Editing a nanobody against the SMI1/KNR4 family protein SUKH-1

An aspartate sits in a loop of SUKH-1, an SMI1/KNR4 family protein from Pseudomonadota, as the second of six aspartates in a row. This acidic stretch and the nearby strands formed the target site for a 115-residue nanobody. All structures and changes in binding described here were computed by prediction, and none was measured in the lab.

Target sequence: MAEIIEFPDNFFGKHDRERVESFAGHEVAHGRATRWHWAKDDDDDDIFQLFAGGADEYLILSLSRDREQDAYCAHDGEGRHLVSGSLDHLMAEVDAYLTALHGEPPAS

Starting nanobody: QLQLVESGGGLVQAGGSMRLSCAASRNIGLFSIGWHRQAPGKQRELVAKIFLSRTNYADSVKGRFTISRDNTKNTVYLQMNSLKVEDTAVYYCAAYDPITEETYWGQGTQVTVSS

Folding the sequences together gives this model.
Amino acid sequence: MAEIIEFPDNFFGKHDRERVESFAGHEVAHGRATRWHWAKDDDDDDIFQLFAGGADEYLILSLSRDREQDAYCAHDGEGRHLVSGSLDHLMAEVDAYLTALHGEPPAS
Amino acid sequence: QLQLVESGGGLVQAGGSMRLSCAASRNIGLFSIGWHRQAPGKQRELVAKIFLSRTNYADSVKGRFTISRDNTKNTVYLQMNSLKVEDTAVYYCAAYDPITEETYWGQGTQVTVSS
């Protein structure tokens, strides 16, 4: 009998974590970000953080999940809400946001 | 550094309503921010908090209290309805920065609910 593993509220599943990390790797490869990190808030809920800059790095994006709303959420480096929805929709909107932040069109 | 200043406390009759405000010295959108309370002789307990798009409430206040945020004013509010004598406490605003793992506290505001 398989053991049931309980996950914390507002977590990313393995598949979704891999998609987010692949996205972040692409942003680093294209120079729009320098580092990413998985963090926890004070409720032990997952936060994905994307940073830019060098020695004086700064946050440019936070991704989180709201299981009660069945949505993924994105916030900018000042905590302003950008978009909520499916992971596919969120990733497309976040890509547009990061491209606009750096003032360059996205690679096709 | 972040400074937090609470206001709105005072005396209210049981069954009444009151709104607390927490004004922050700078943008708080990246903080987990909310309210704790401490009654005499008791431990400080979380009442309500907001982080990004999520809110959390203590079971004892669910359905009666509502936390909200106005980012344009760097302010967090606690709307308290159907107040009970047991809600009497000093209410503190607190903010947690998940990047630095630092917590900031306000000075507190007294809420007294009389029967």

Numbering is sequential along each chain and follows no antibody scheme. In the starting model, binder S32, K49, R54, N56 and Y96 met the acidic stretch, while binder L52 and S53 lay against target H75. Each round edited the working design, meaning the best nanobody up to that point.

Round 1 paired L30K with S53N and was predicted to be harmful. Binder L30, in CDR1, had rested on target L59 and G77, and S53, in CDR2, had hydrogen-bonded to target H75. The variant could not be placed reliably, so neither edit could be singled out, and both were dropped.

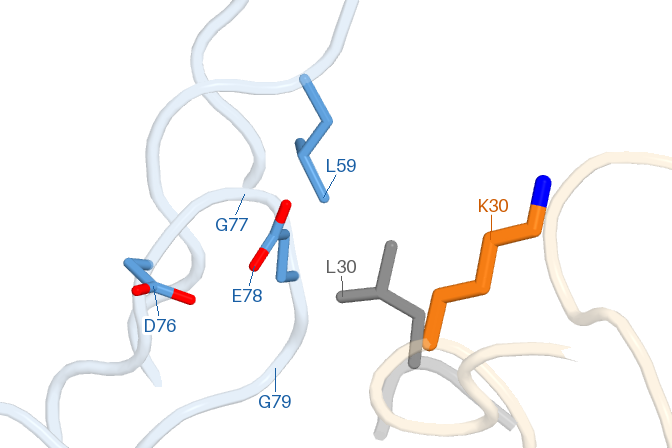
L30K is laid onto the earlier pose, with the old side chain gray, the new one orange, and target residues including L59, G77 and E78 blue. Only one of the repeated predictions is pictured each time, with dashes for its possible hydrogen bonds; the text follows the consensus of the predictions, so the two can differ.

Round 2 made I99L in CDR3, which was predicted to be harmless. The isoleucine had grazed target Q49, whereas leucine leaned on target F51. Exchanging one hydrophobic shape for another brought no clear advantage, and I99 stayed.

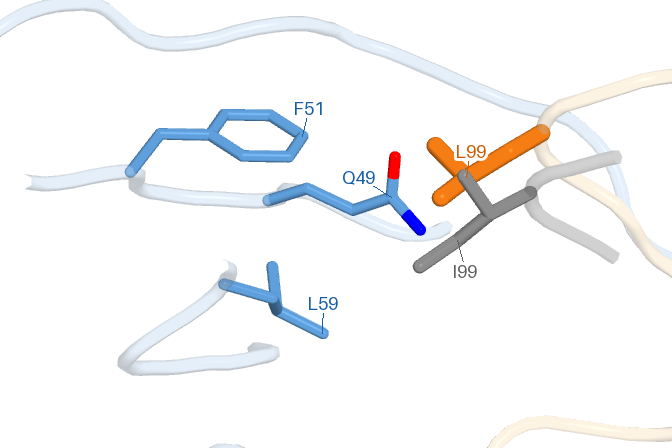
I99L is shown with target Q49, F51 and L59.

In round 3, N27I with S53K gave what was expected to be a weaker binder. N27 had only brushed target E78, while S53 had its hydrogen bond to target H75. With no dependable model of the new complex, the cause remained open. Neither edit was kept.

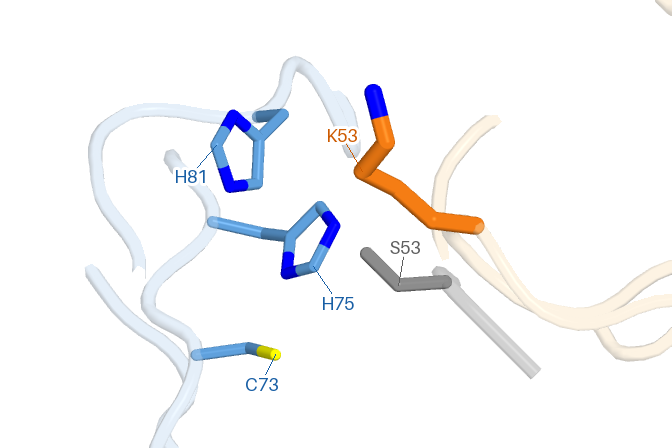
S53K is shown with target C73, H75 and H81.

Round 4 combined L30T and N56K, a pair predicted to be helpful. Threonine still lay against target L59 and met E78 in place of G77. At binder position 56, a hydrogen bond to target D43 became a salt bridge, a natural match for an acidic loop. Elsewhere, binder S53 gained a backbone hydrogen bond to target H75, and binder R54 lost its bond to the backbone of target R65. Either edit might have supplied the benefit, and both entered the working design.

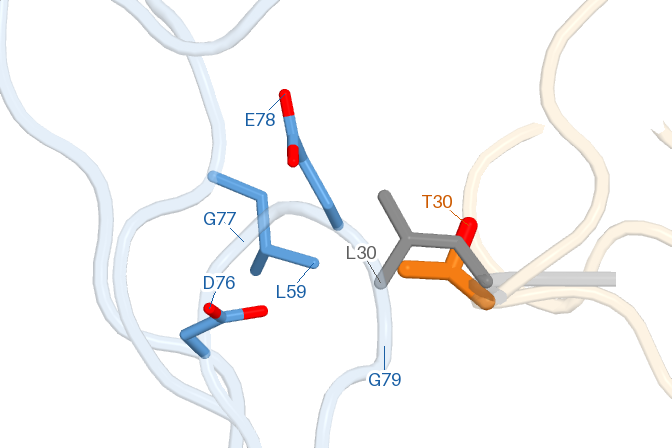
L30T is shown with target L59, G77 and E78.

Round 5 introduced K49Y and K56V and was predicted to be very harmful. K49 had formed salt bridges with target D42 and D43, and K56 with D43. The variant had no reliable placement, plausibly because two positive charges facing the acidic loop had gone at once. Both lysines were retained.

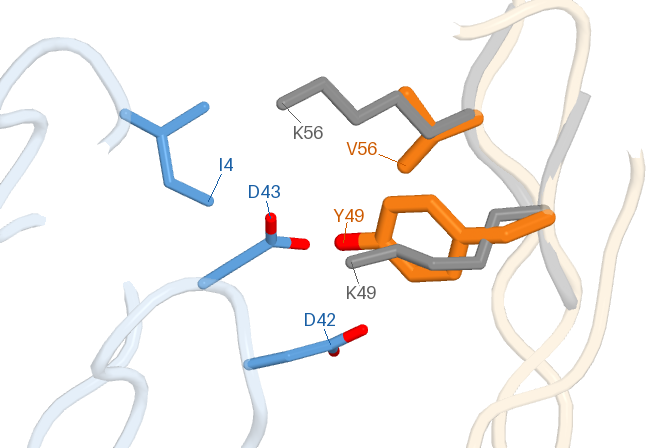
K49Y and K56V are laid onto the earlier pose beside target I4, D42 and D43.

With Y96S, round 6 produced what was expected to be a much weaker binder. The tyrosine had lain against target D41 and D42, and the serine variant could not be positioned with any certainty. Even charged residues offer surface for a ring to cover, and serine was probably too small to do so. Y96 stayed.

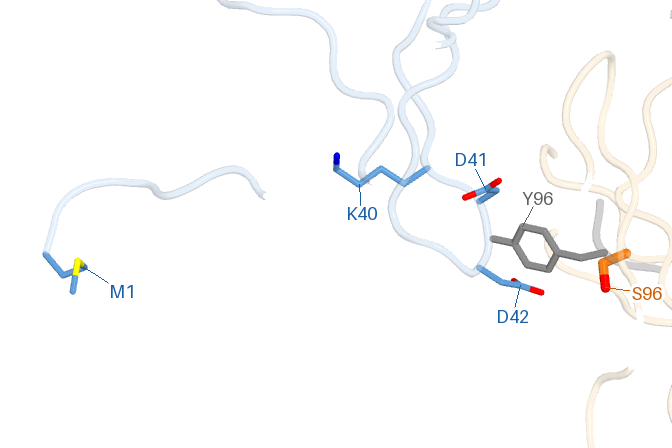
Y96S is shown with target K40, D41 and D42.

Round 7 tried I99T, which was predicted to be helpful. In the working design, isoleucine had rested on target L59. Threonine instead hydrogen-bonded to target Q49 and sat against target F51, while binder R54 regained its bond to the target backbone. Having both a hydroxyl and a methyl group, threonine probably suited this partly polar spot better than isoleucine or leucine. It was carried forward.

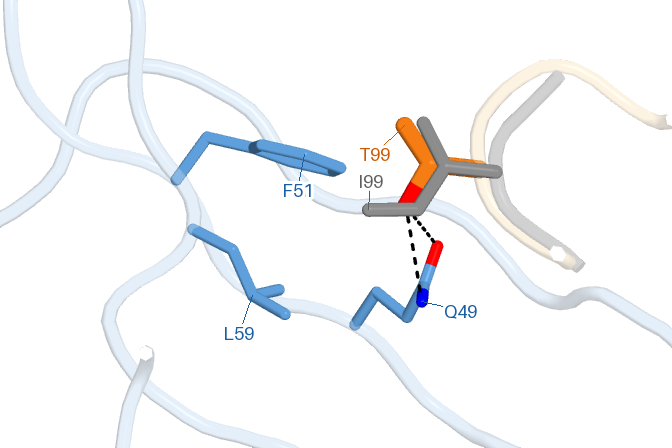
I99T is shown with target Q49, F51 and L59.

The edits of round 8, K56E and Y96F, were together predicted to be harmful. Glutamate replaced the salt bridge to target D43 with a nearby negative charge, while phenylalanine preserved the ring contacts with target D41 and D42. Repulsion seemed the likelier cause, though a role for the missing hydroxyl could not be excluded. The pair was discarded.

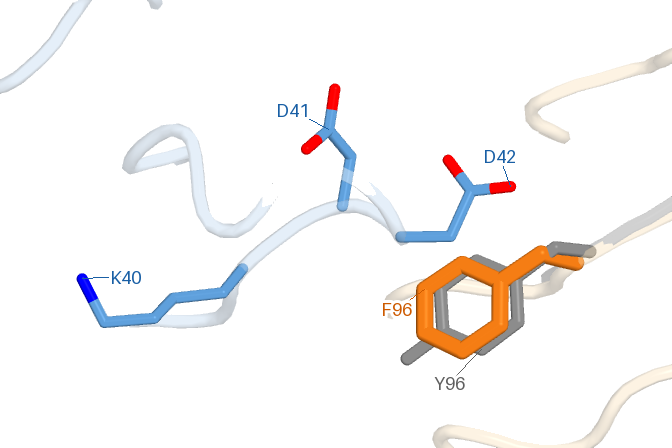
Y96F is shown with target K40, D41 and D42.

Round 9 brought T30F and T99L, and the result was expected to be a much weaker binder. Phenylalanine kept the contact with target L59 but lost E78. Leucine kept target F51 but could not hydrogen-bond to Q49. Each edit thus gave up a polar partner, which may explain the decline, and both threonines remained.

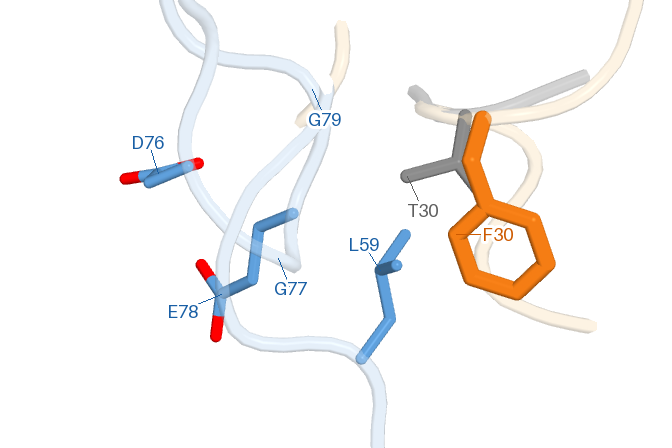
T30F is shown with target L59, G77 and E78.

P98E, in round 10, was predicted to be very harmful. Proline had lightly touched target A39, K40, I47 and Q49, whereas glutamate pressed against target D41 and I47. The closer contact put an acid beside an acid, and losing proline may also have loosened CDR3. The edit was rejected.

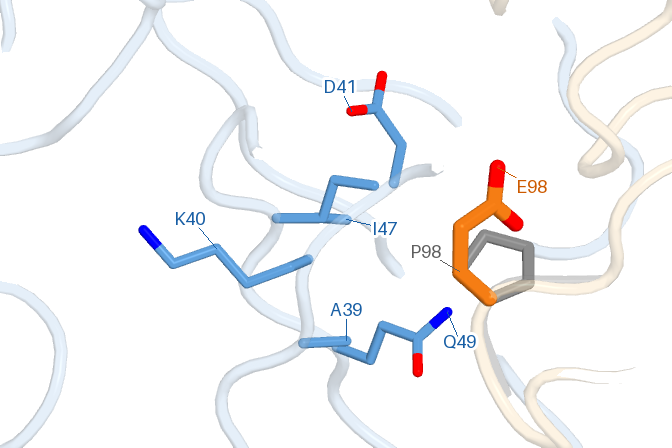
P98E is shown with target A39, K40, D41, I47 and Q49.

Round 11 made F31L in CDR1, and this was predicted to be helpful. Neither side chain touched the target consistently, and binder R54 again lost its bond to the backbone of target R65, so the contacts did not explain the gain. L31 joined the working design.

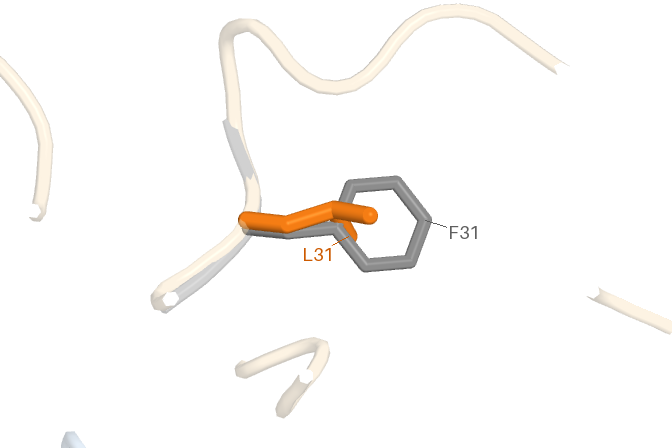
F31L is shown with no target residue near enough to draw.

Round 12 joined L52T to R54Y, giving what was expected to be a much weaker binder. Threonine, like leucine, lay against target H75. Arginine had formed a salt bridge with target D41 and rested on D66, but tyrosine merely skimmed target D43. Binder P98 gained contact with target I47. The lost charge was a plausible cost, but the two edits could not be separated, and neither was adopted.

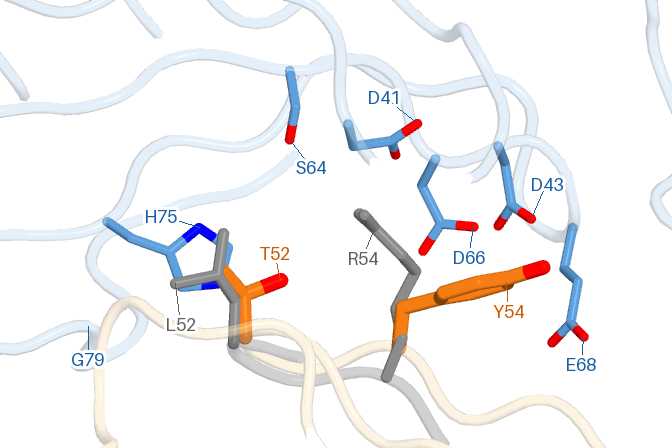
R54Y and L52T are shown with target D41, D43, D66 and H75.

In round 13, S53N alone was predicted to be harmless. Asparagine rested against target H75 where serine had hydrogen-bonded, apparently an even trade. This cast suspicion on L30K in round 1, although the surrounding sequence had since changed. The working design kept serine.

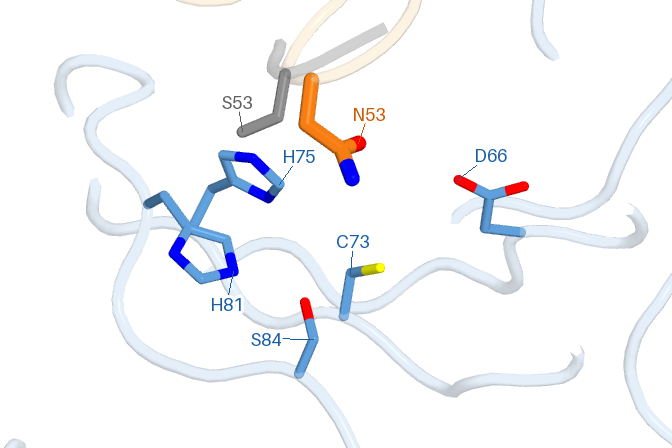
S53N is shown with target D66, C73, H75 and H81.

Round 14 tested K49T with L52V, a combination predicted to be very harmful. K49 had bridged to target D42 and D43, and L52 had leaned on target H75. No trustworthy arrangement emerged for the variant, and it was set aside. As in round 5, losing K49 accompanied a large decline, but again a second edit came with it.

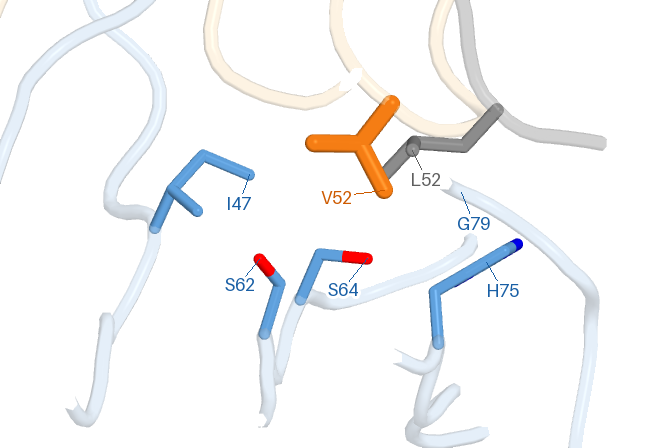
L52V is shown with target I47, S62, S64 and H75.

After I28V and F51V in round 15, the nanobody was expected to be a stronger binder. Position 28 had no lasting target contact before or after. Binder F51 had covered target D41 and I47, and valine kept only D41. Meanwhile, binder P98 settled onto target I47, and binder Y96 lost a hydrogen bond to the backbone of target K40. A smaller side chain may have let the loops seat differently, but neither edit was tested alone. Both were carried forward.

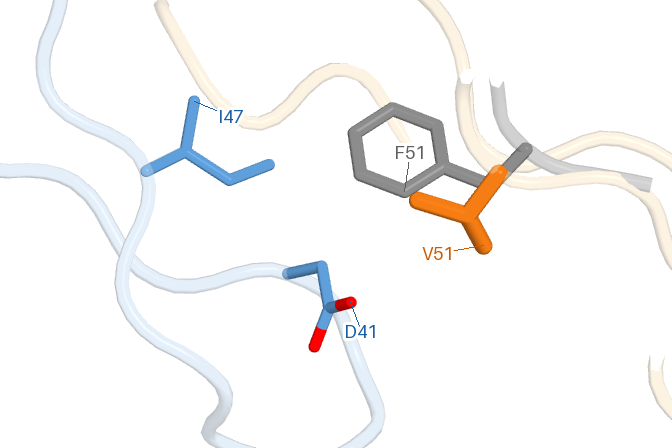
F51V is shown with target D41 and I47.

Round 16 made L52T by itself, which was predicted to be very harmful. Leucine had sat against target H75, whereas threonine only brushed target I47, S64 and H75. Neighbouring binder S53 lost its hydrogen bonding to H75, and new contact between binder K56 and target D43 did not compensate. Leucine's hydrophobic bulk probably held this part of CDR2 in place, so its loss may also have mattered in rounds 12 and 14. L52 stayed.

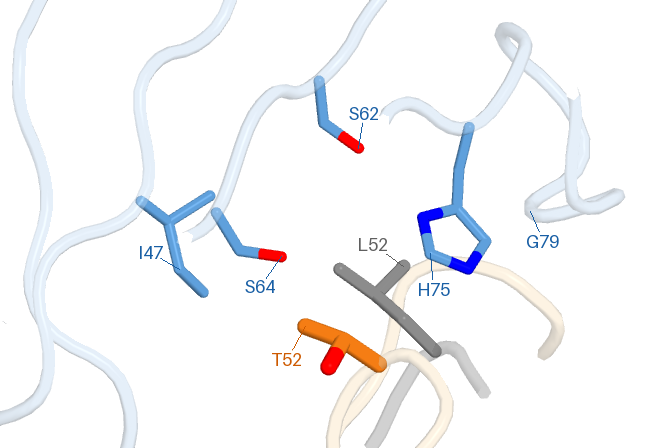
L52T is shown with target I47, S64 and H75.

The best design overall came from round 15 and carried I28V, L30T, F31L, F51V, N56K and I99T. It was expected to be a much stronger binder than the starting nanobody, and its interface was modelled with confidence.

Final nanobody: QLQLVESGGGLVQAGGSMRLSCAASRNVGTLSIGWHRQAPGKQRELVAKIVLSRTKYADSVKGRFTISRDNTKNTVYLQMNSLKVEDTAVYYCAAYDPTTEETYWGQGTQVTVSS

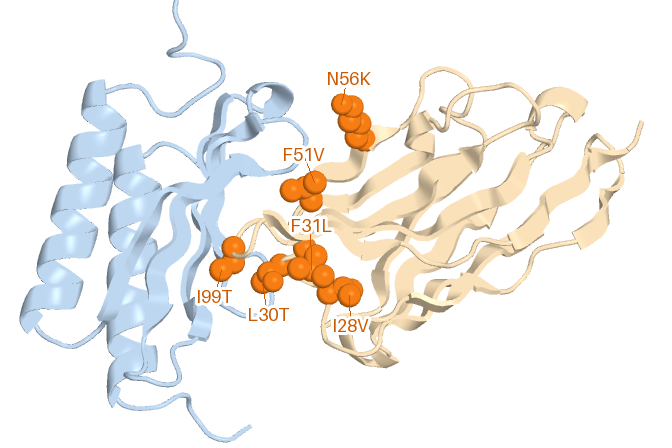
The whole final complex is shown with the target pale blue, the binder pale orange, and side chains that differ from the start as orange spheres.

For this target, the predictions favored positive charge facing the aspartates: binder K49 toward target D42 and D43, K56 toward D43, and R54 toward D41 and D45. That evidence came entirely from paired edits. Single edits supported a large ring at binder position 96 over target D41 and D42, leucine at 52 against target H75, proline at 98, and threonine at 99 to reach target Q49. Binder position 53 tolerated serine or asparagine, while S32, which hydrogen-bonded to target D42, was never varied. Threonine at 30 and valines at 28 and 51 were favored only as parts of pairs, and leucine at 31 for no visible reason. The changes to avoid, by these predictions, were placing acids beside the aspartates, removing the basic residues of CDR2, shrinking positions 52 or 96, and replacing both threonines at 30 and 99 with larger hydrophobic side chains.